A methionine sits in a loop of the target, a putative zinc ribbon domain-containing protein from Bacteroidota, just past a pair of cysteines and next to a proline. Its flexible, oily side chain forms part of the site that a designed nanobody covers.

Target sequence: MENKIICQSCGMPLDTEAVKGTEKNGLKSNEYCKYCYEDGTFKNPKMNLEDMENNVKNQMKKLELHEYAIQKAVNILPALKRWKSN

Starting nanobody: QVQLQESGGGLVQAGGSLRLSCTASGRDPSIYYEGWFRQAPGKDREFVAAIDLSDGSTDNAGSVKGRFTISRDNAKNTVYLQMNSLKPEDTAVYYCAALDFGDGGYYEGRYYWGQGTQVTVSS

A model of the two together, with the target as the first chain:
Amino acid sequence: MENKIICQSCGMPLDTEAVKGTEKNGLKSNEYCKYCYEDGTFKNPKMNLEDMENNVKNQMKKLELHEYAIQKAVNILPALKRWKSN
Amino acid sequence: QVQLQESGGGLVQAGGSLRLSCTASGRDPSIYYEGWFRQAPGKDREFVAAIDLSDGSTDNAGSVKGRFTISRDNAKNTVYLQMNSLKPEDTAVYYCAALDFGDGGYYEGRYYWGQGTQVTVSS
């Protein structure tokens, strides 16, 4: 991983405290963003990797991001902590 | 908060060249992409080129590949679009845009837009 902190579920940057998710005790997570993780649990626990790939793609298309940027963001997902097996 | 100012538009003959500039001011630590879009009369706004500010990589729309080059001057906080081999179909208002991820990342990021600069390519 580069020095940047990214959400280990969806890959978005965790540059500010406001974007971070929360642990059960309310403390900010350094591993997951607020859209993926709240109160110590994943907000969509039934999602698989393919579901998250489609979600990231769809959100970035909604922002009108170009195809290269979308491909970059989707390509990192399999290596993230949430999606690695074992 | 982020203000974008384009310059460099104008009238040019087909085959000519033009360089657009976009200078950003204000706070911008969460800007990750900056680029150019254009809109011709009666058409939808279309992507032209972008630069990823985290690693400097670039991408261009297929219609301008080989003719347009996006680049960045970090010291001036300025992004350039060098337009070569211009064609009449490149005539449009060109908009600088910066994608601010802010607190929303992929989910609630927003574009900031310049006012646009007219490029007219005569045949």
């Amino acid at each position: 991983m580069e020095n940047k902190i990214i959400c280990q579920s969806c890959g978005m940057p965790l540059d500010t405290e406001a974007v971070k998710g929360t642990e059960k005790n309310g403390l900010k997570s350094n591993e997951y963003c607020k859209y993926c993780y709240e109160d110590g649990t994943f907000k969509n626990p039934k999602m698989n990797l393919e579901d998250m790939e489609n979600n990231v793609k769809n959100q970035m298309k909604k922002l009108e991001l170009h195809e290269y940027a979308i491909q970059k963001a989707v390509n990192i997902l399999p290596a993230l902590k949430r999606w690695k097996s074992n | 908060q982020v203000q974008l100012q384009e310059s460099g538009g104008g009238l040019v003959q087909a085959g000519g060249s033009l360089r657009l500039s976009c200078t950003a001011s204000g706070r911008d630590p969460s800007i990750y992409y900056e680029g150019w879009f254009r809109q011709a009369p009666g058409k939808d706004r279309e992507f032209v080129a972008a630069i990823d500010l985290s690693d400097g990589s670039t991408d261009n729309a297929g219609s301008v590949k080989g003719r347009f080059t996006i680049s960045r001057d970090n010291a001036k906080n300025t992004v350039y679009l060098q337009m070569n081999s211009l064609k009449p179909e490149d005539t449009a208002v060109y908009y600088c845009a910066a994608l601010d991820f802010g607190d929303g990342g992929y989910y609630e990021g927003r574009y900031y837009w310049g006012q646009g600069t007219q490029v007219t390519v005569s045949s």

Residues are numbered sequentially along each chain, not by an antibody scheme. The binder's CDR3 lies over that methionine, Met12, while CDR2 meets the target helix carrying Tyr68 and Lys72, and CDR1 and the framework add further contacts. Every structure here is computer-generated, and every effect on binding is predicted from those structures rather than measured. Each mutant is built on the best design so far, called the parent, and compared with it.

## Mutant 1: S30N

S30N is predicted to leave binding about the same. The binder's Ser30, in CDR1, has no stable contact with the target, and the longer asparagine only grazes target Asp15 and Thr16. Bringing polar groups close together seems to offer little without a definite bond. The parent stays.

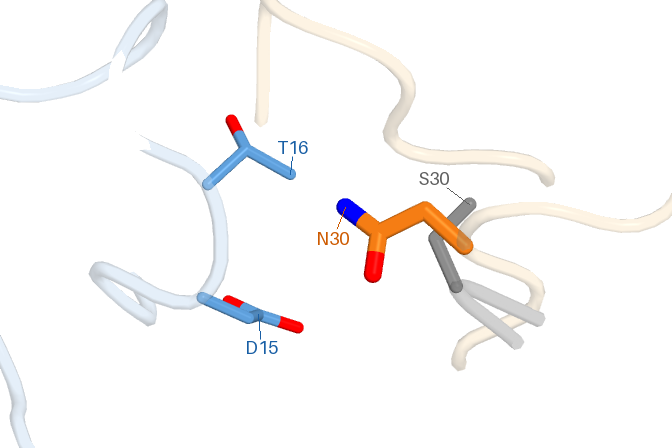
S30N is shown near target Asp15 and Thr16, with the old side chain in gray, the new one in orange and the target's residues in blue. Throughout, dashed lines are the polar contacts of just the one model drawn; some don't hold up in repeat predictions, and the text doesn't count them.

## Mutant 2: Y32H + Y106S

Y32H + Y106S is expected to hurt. In the parent, Tyr32 of CDR1 rests on target Pro13 and hydrogen-bonds to Asp15. Tyr106 of CDR3 bonds to the backbone of target Gly11 and nestles among Met12, Val56, Met60 and Ala73. The mutant cannot be placed reliably on the target and is dropped. Serine is probably too small to cover that nonpolar patch, though the histidine may share the blame.

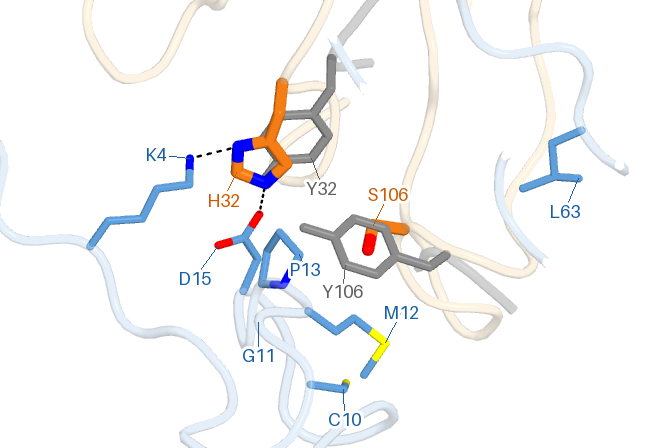
Y106S and Y32H appear with target residues including Gly11, Met12, Pro13 and Asp15.

## Mutant 3: G104A

G104A is predicted to weaken binding. Gly104 in CDR3 only brushes target Met12 and Tyr35, yet adding a methyl group leaves the binding mode uncertain. Such light contacts do not explain the loss. Glycine can adopt backbone angles that other residues resist, so it may help shape the loop, and it is retained.

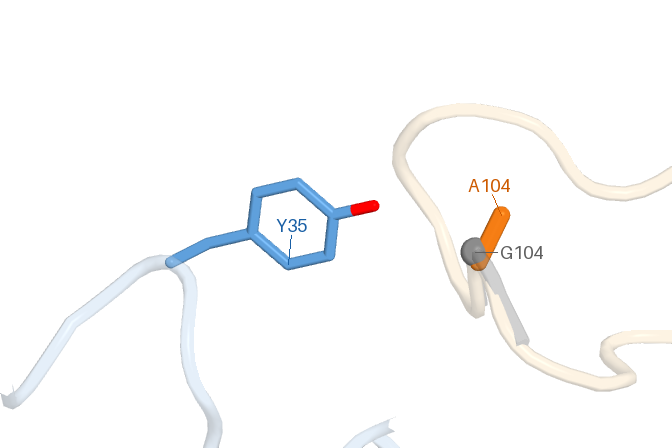
G104A is drawn beside target Tyr35.

## Mutant 4: Y107A

The Y107A mutant is expected to be a weaker binder. The parent's Tyr107, in CDR3, spreads its ring against target Cys10, Met12, Tyr35 and Gln59. No dependable complex emerges with alanine, whose methyl group presumably cannot span that surface. The tyrosine stays.

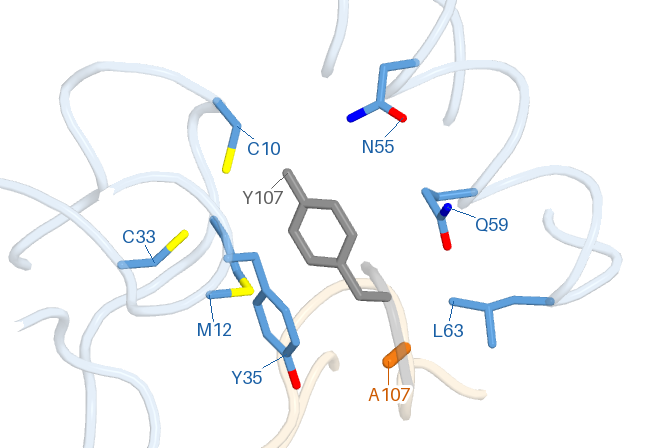
Y107A is shown among target residues including Cys10, Met12, Tyr35 and Gln59.

## Mutant 5: G104Y + Y111I

Together, G104Y + Y111I are predicted to weaken binding. One edit puts a bulky ring at the CDR3 glycine, and the other removes a CDR3 ring that leans on target Glu64. The new contacts cannot be modelled with confidence. Since alanine at position 104 is already unfavorable, tyrosine there could account for the loss, but the effect of isoleucine is not separated. Neither edit is kept.

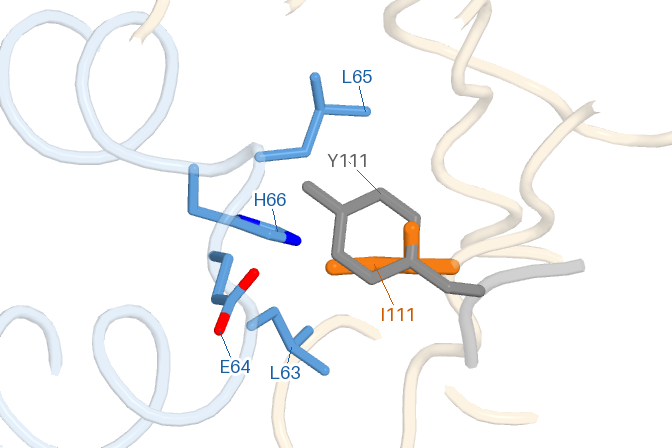
Y111I appears next to target Leu63, Glu64, Leu65 and His66.

## Mutant 6: D103A

D103A is expected neither to help nor to hurt. Asp103 in CDR3 hydrogen-bonds to target Thr16 and touches Ala18. Alanine gives up those contacts, and its backbone bonds to target Lys34 instead. The exchange may be even, or the original bond may be worth little where water competes for it. The parent is unchanged.

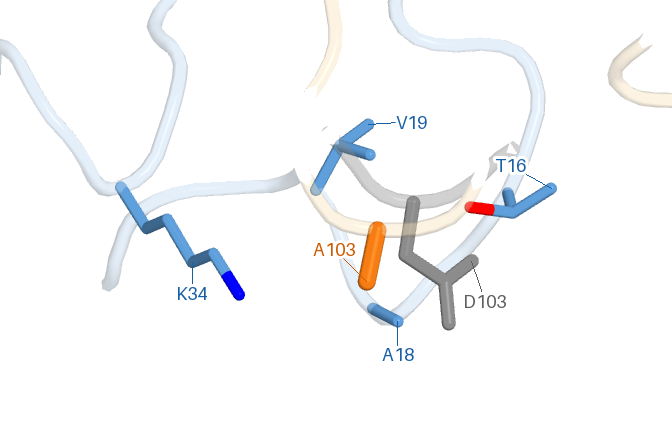
D103A is shown with target Thr16, Ala18, Val19 and Lys34.

## Mutant 7: Y32R + Y33F

Predicted binding holds level with Y32R + Y33F, both in CDR1. Arg32 still lies against target Pro13, but it loses the hydrogen bond to Asp15 and, despite its charge, forms no salt bridge there. Phe33 keeps the tyrosine's contacts with target Leu65 and Ala69, as suits a ring on a nonpolar surface. Elsewhere, binder Tyr107 gains a hydrogen bond to target Asn55. The pair is not carried forward.

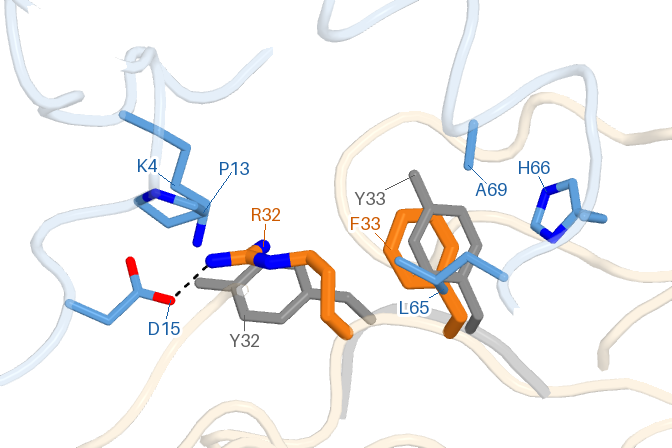
Y32R and Y33F are drawn with target residues including Pro13, Asp15, Leu65 and Ala69.

## Mutant 8: F101P + G104N

F101P + G104N is expected to give a weaker binder. The parent's Phe101 sits against target Pro13, a common pairing of an aromatic ring with proline, while its Gly104 skims Met12 and Tyr35. The mutant has no trustworthy bound arrangement. Adding a proline and removing a glycine both restrict the backbone, so either could distort CDR3. Both edits are discarded.

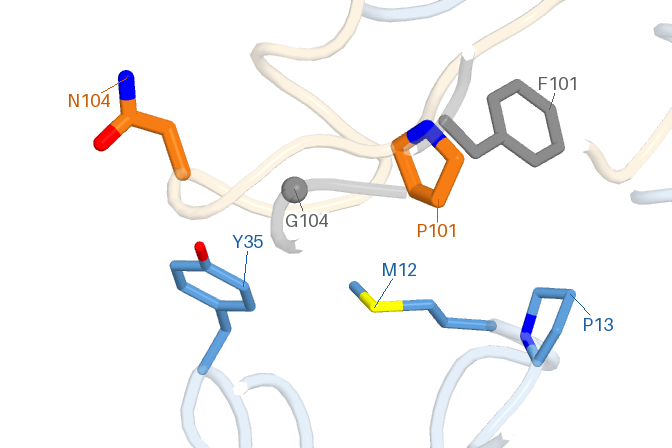
G104N and F101P appear with target Met12, Pro13 and Tyr35.

## Mutant 9: Y106F

Y106F makes little difference to predicted binding. Without its hydroxyl, the binder's ring loses the bond to the Gly11 backbone, but it stays against target Met12, Val56 and Met60 and also meets Cys10 and Gln59. This suggests that the ring does most of the work at this position. The parent keeps its tyrosine.

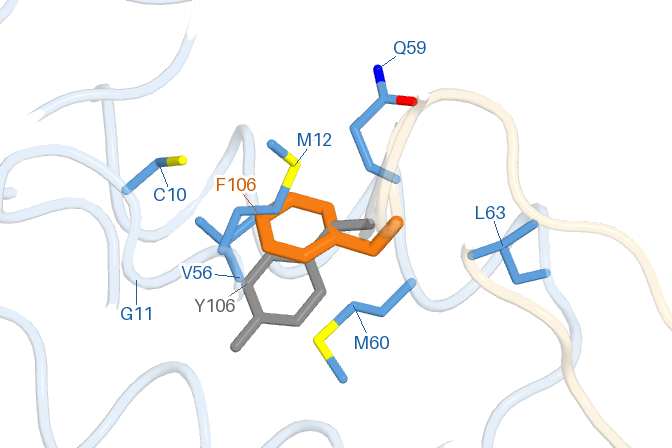
Y106F is shown among target residues including Gly11, Met12, Val56 and Met60.

## Mutant 10: D103G + Y111H

The D103G + Y111H mutant is expected to bind about as well as the parent. Gly103 gives up the bond to target Thr16 and makes only glancing contact with Val19, Lys34 and Tyr35. His111 still leans on target Glu64 and adds a hydrogen bond to the backbone of Leu63. Position 103 again appears tolerant, although a loss and a gain could be cancelling. Neither edit is adopted.

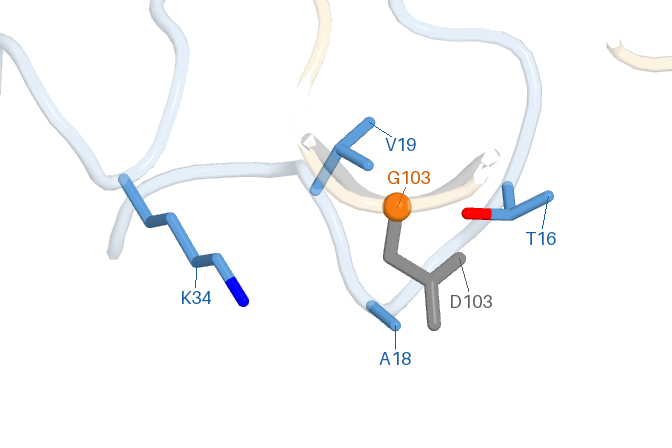
D103G is drawn near target Thr16, Ala18, Val19 and Lys34.

## Mutant 11: Y32K + R110K

Y32K + R110K is predicted to strengthen binding. Lys32 preserves the contact with target Pro13 and replaces the hydrogen bond to Asp15 with a salt bridge. Lysine suits this spot, offering a hydrocarbon stem to the proline and a positive tip to the acid. Position 110 in CDR3 has no lasting target contact before or after.

Binder Tyr107 also gains a bond to target Asn55, but that bond appears with Y32R + Y33F too, without a net benefit. The salt bridge, which arginine does not form, is therefore the likelier cause, though R110K is not tested alone. This mutant becomes the parent, with both edits.

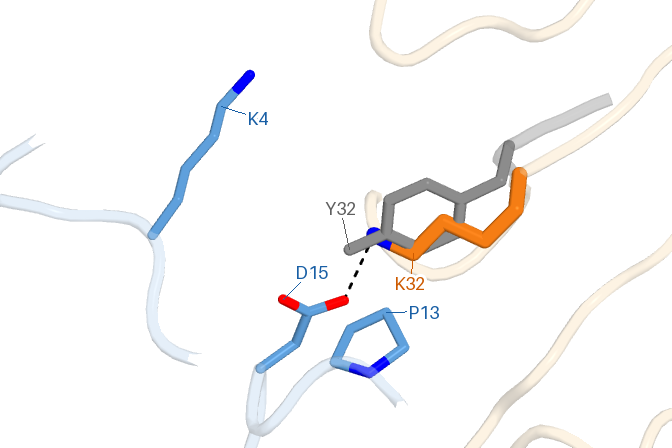
Y32K is shown with target Lys4, Pro13 and Asp15.

## Mutant 12: Y106V + Y107F

Y106V + Y107F is expected to hurt badly, and the model cannot settle on a bound position. Valine removes the ring that covers target Met12, Val56 and Met60, while phenylalanine at 107 lacks the hydroxyl available to bond with Asn55. Losing the ring at 106 would fit the earlier serine and phenylalanine results, but both edits may contribute. The parent stands.

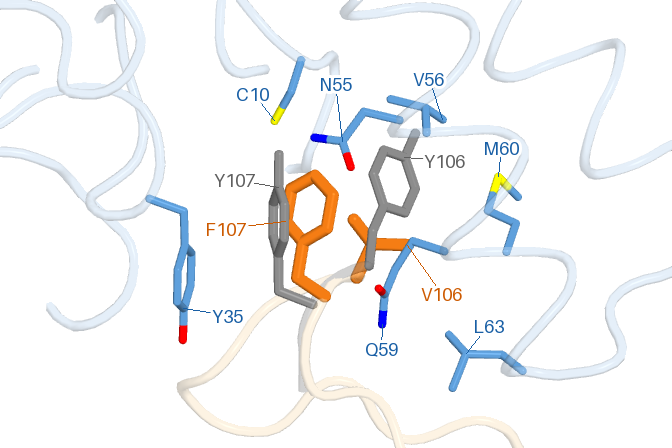
Y107F and Y106V appear with target residues including Tyr35, Asn55, Val56 and Met60.

## Mutant 13: Y33F + E108G

With Y33F + E108G, the nanobody is expected to be a much weaker binder. The parent's Tyr33 touches target Leu65, His66 and Ala69, whereas Phe33 retains only Leu65. Glu108 in CDR3 lies against target Tyr35 and hydrogen-bonds to it, and glycine does neither. Other contacts shift too: binder Ser57 leaves target Tyr68, and target Cys10 passes from binder Tyr107 to Tyr106.

Because Y33F is tolerated alongside Y32R, suspicion falls mainly on E108G, which may also loosen the loop, although no mutant isolates it. Both edits are dropped.

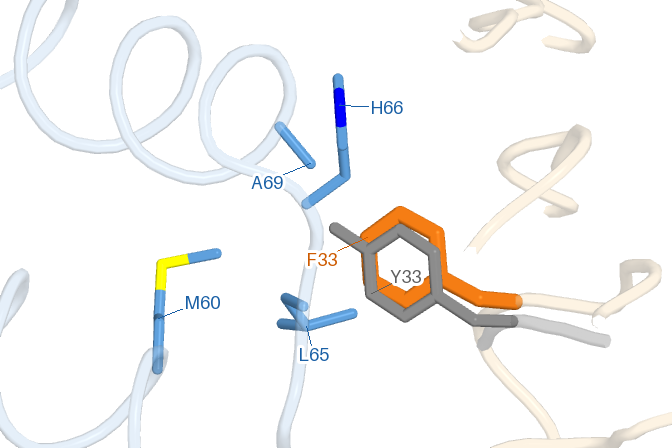
Y33F is drawn with target Met60, Leu65, His66 and Ala69.

## Mutant 14: S30R + F101W

S30R + F101W is predicted to weaken binding sharply. In the parent, Ser30 just reaches target Asp15 and Phe101 rests on Pro13. Both replacements are larger and might crowd this target loop, but the modelled complex is too uncertain to show whether either does. The parent is retained.

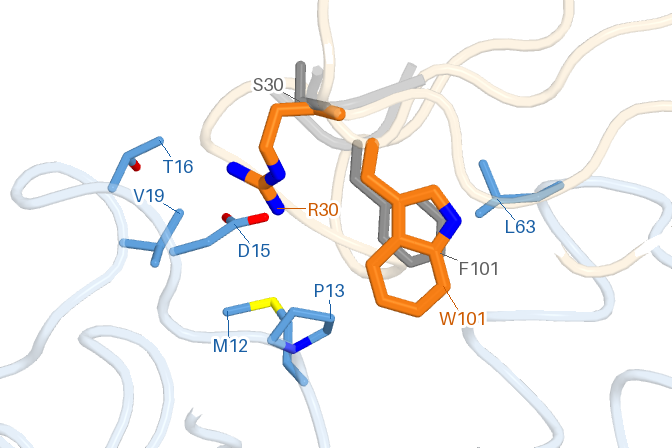
F101W and S30R are shown with target residues including Met12, Pro13, Asp15 and Thr16.

## Mutant 15: Y107E

Y107E is expected to hurt a great deal. The parent's Tyr107 contacts target Cys10, Met12, Tyr35 and Gln59 and bonds to Asn55, while the mutant yields no credible placement. Glutamate probably pays twice, by losing the broad ring and by bringing a charge to an uncharged surface. As with alanine, the edit is rejected.

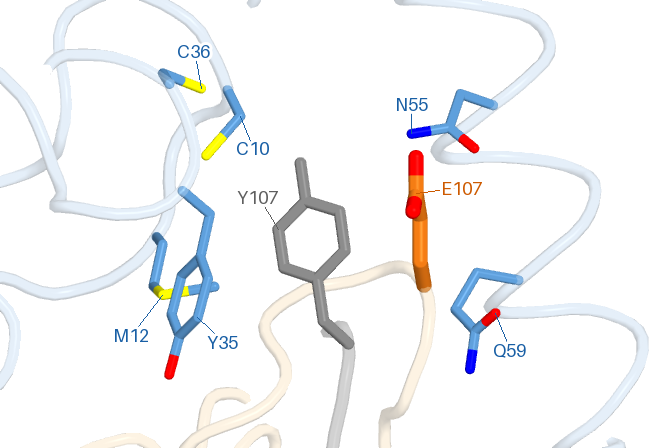
Y107E appears among target residues including Cys10, Met12, Tyr35, Asn55 and Gln59.

## Mutant 16: A50N

A50N is expected to help. Ala50 in CDR2 makes faint contact with target His66, and asparagine makes similarly faint contact with Leu65. Elsewhere, binder Tyr106 picks up target Cys10. These small changes do not clearly explain the gain, which may come from an indirect adjustment of the binder's loops. The mutant becomes the parent.

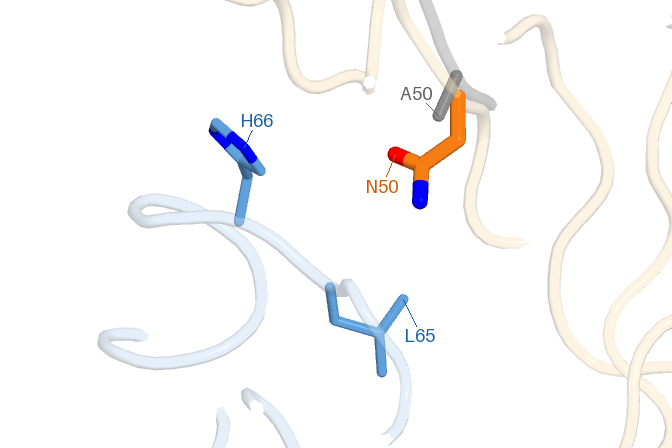
A50N is drawn beside target Leu65 and His66.

## Mutant 17: D52E + F101L

The D52E + F101L mutant is expected to be a stronger binder. Glu52 in CDR2 keeps the aspartate's salt bridge to target Lys72, and Leu101 keeps the phenylalanine's contact with Pro13. Binder Tyr106 and Tyr107 both lose touch with target Cys10. The longer acid may reach the lysine more comfortably, or leucine may fit the proline better, but the contacts alone do not account for the gain. Both edits are carried forward.

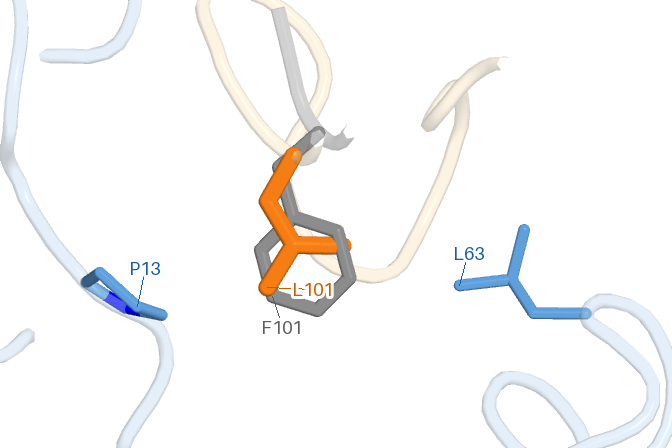
F101L is shown with target Pro13 and Leu63.

## The resulting design

The best design overall carries Y32K + A50N + D52E + F101L + R110K. It is predicted to bind much more strongly than the starting nanobody, and its interface is modelled with confidence.

Final sequence: QVQLQESGGGLVQAGGSLRLSCTASGRDPSIKYEGWFRQAPGKDREFVANIELSDGSTDNAGSVKGRFTISRDNAKNTVYLQMNSLKPEDTAVYYCAALDLGDGGYYEGKYYWGQGTQVTVSS

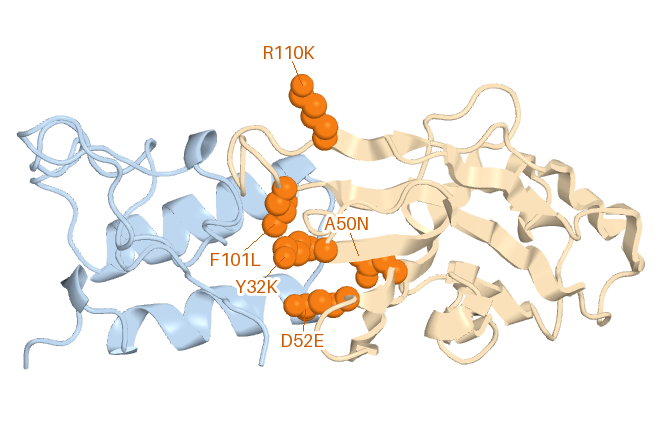
The whole final complex is shown with the target in pale blue, the binder in pale orange and the side chains that differ from the start as orange spheres.

## What this target wants

The predictions favor aromatic rings at binder positions 106 and 107, covering target Met12 and its neighbors. Tyrosine or phenylalanine serves at 106, while 107 does better with tyrosine than with a small or acidic residue. They also favor glycine at 104 and, on less direct evidence, Glu108 against target Tyr35. Leucine or phenylalanine at 101 suits target Pro13, and a ring at 33 covers target Leu65 and Ala69.

Around this core, the favored design matches charges: binder Lys32 with target Asp15, binder Glu52 and Asp55 with target Lys72, and framework Arg45 with target Glu64. Asparagine is preferred to alanine at 50 for unclear reasons, and position 103 tolerates small side chains.

The predictions argue against removing either central ring or adding a side chain at 104. Glycine at 108, proline or tryptophan at 101 and arginine at 30 also call for caution, though each is seen only alongside another edit.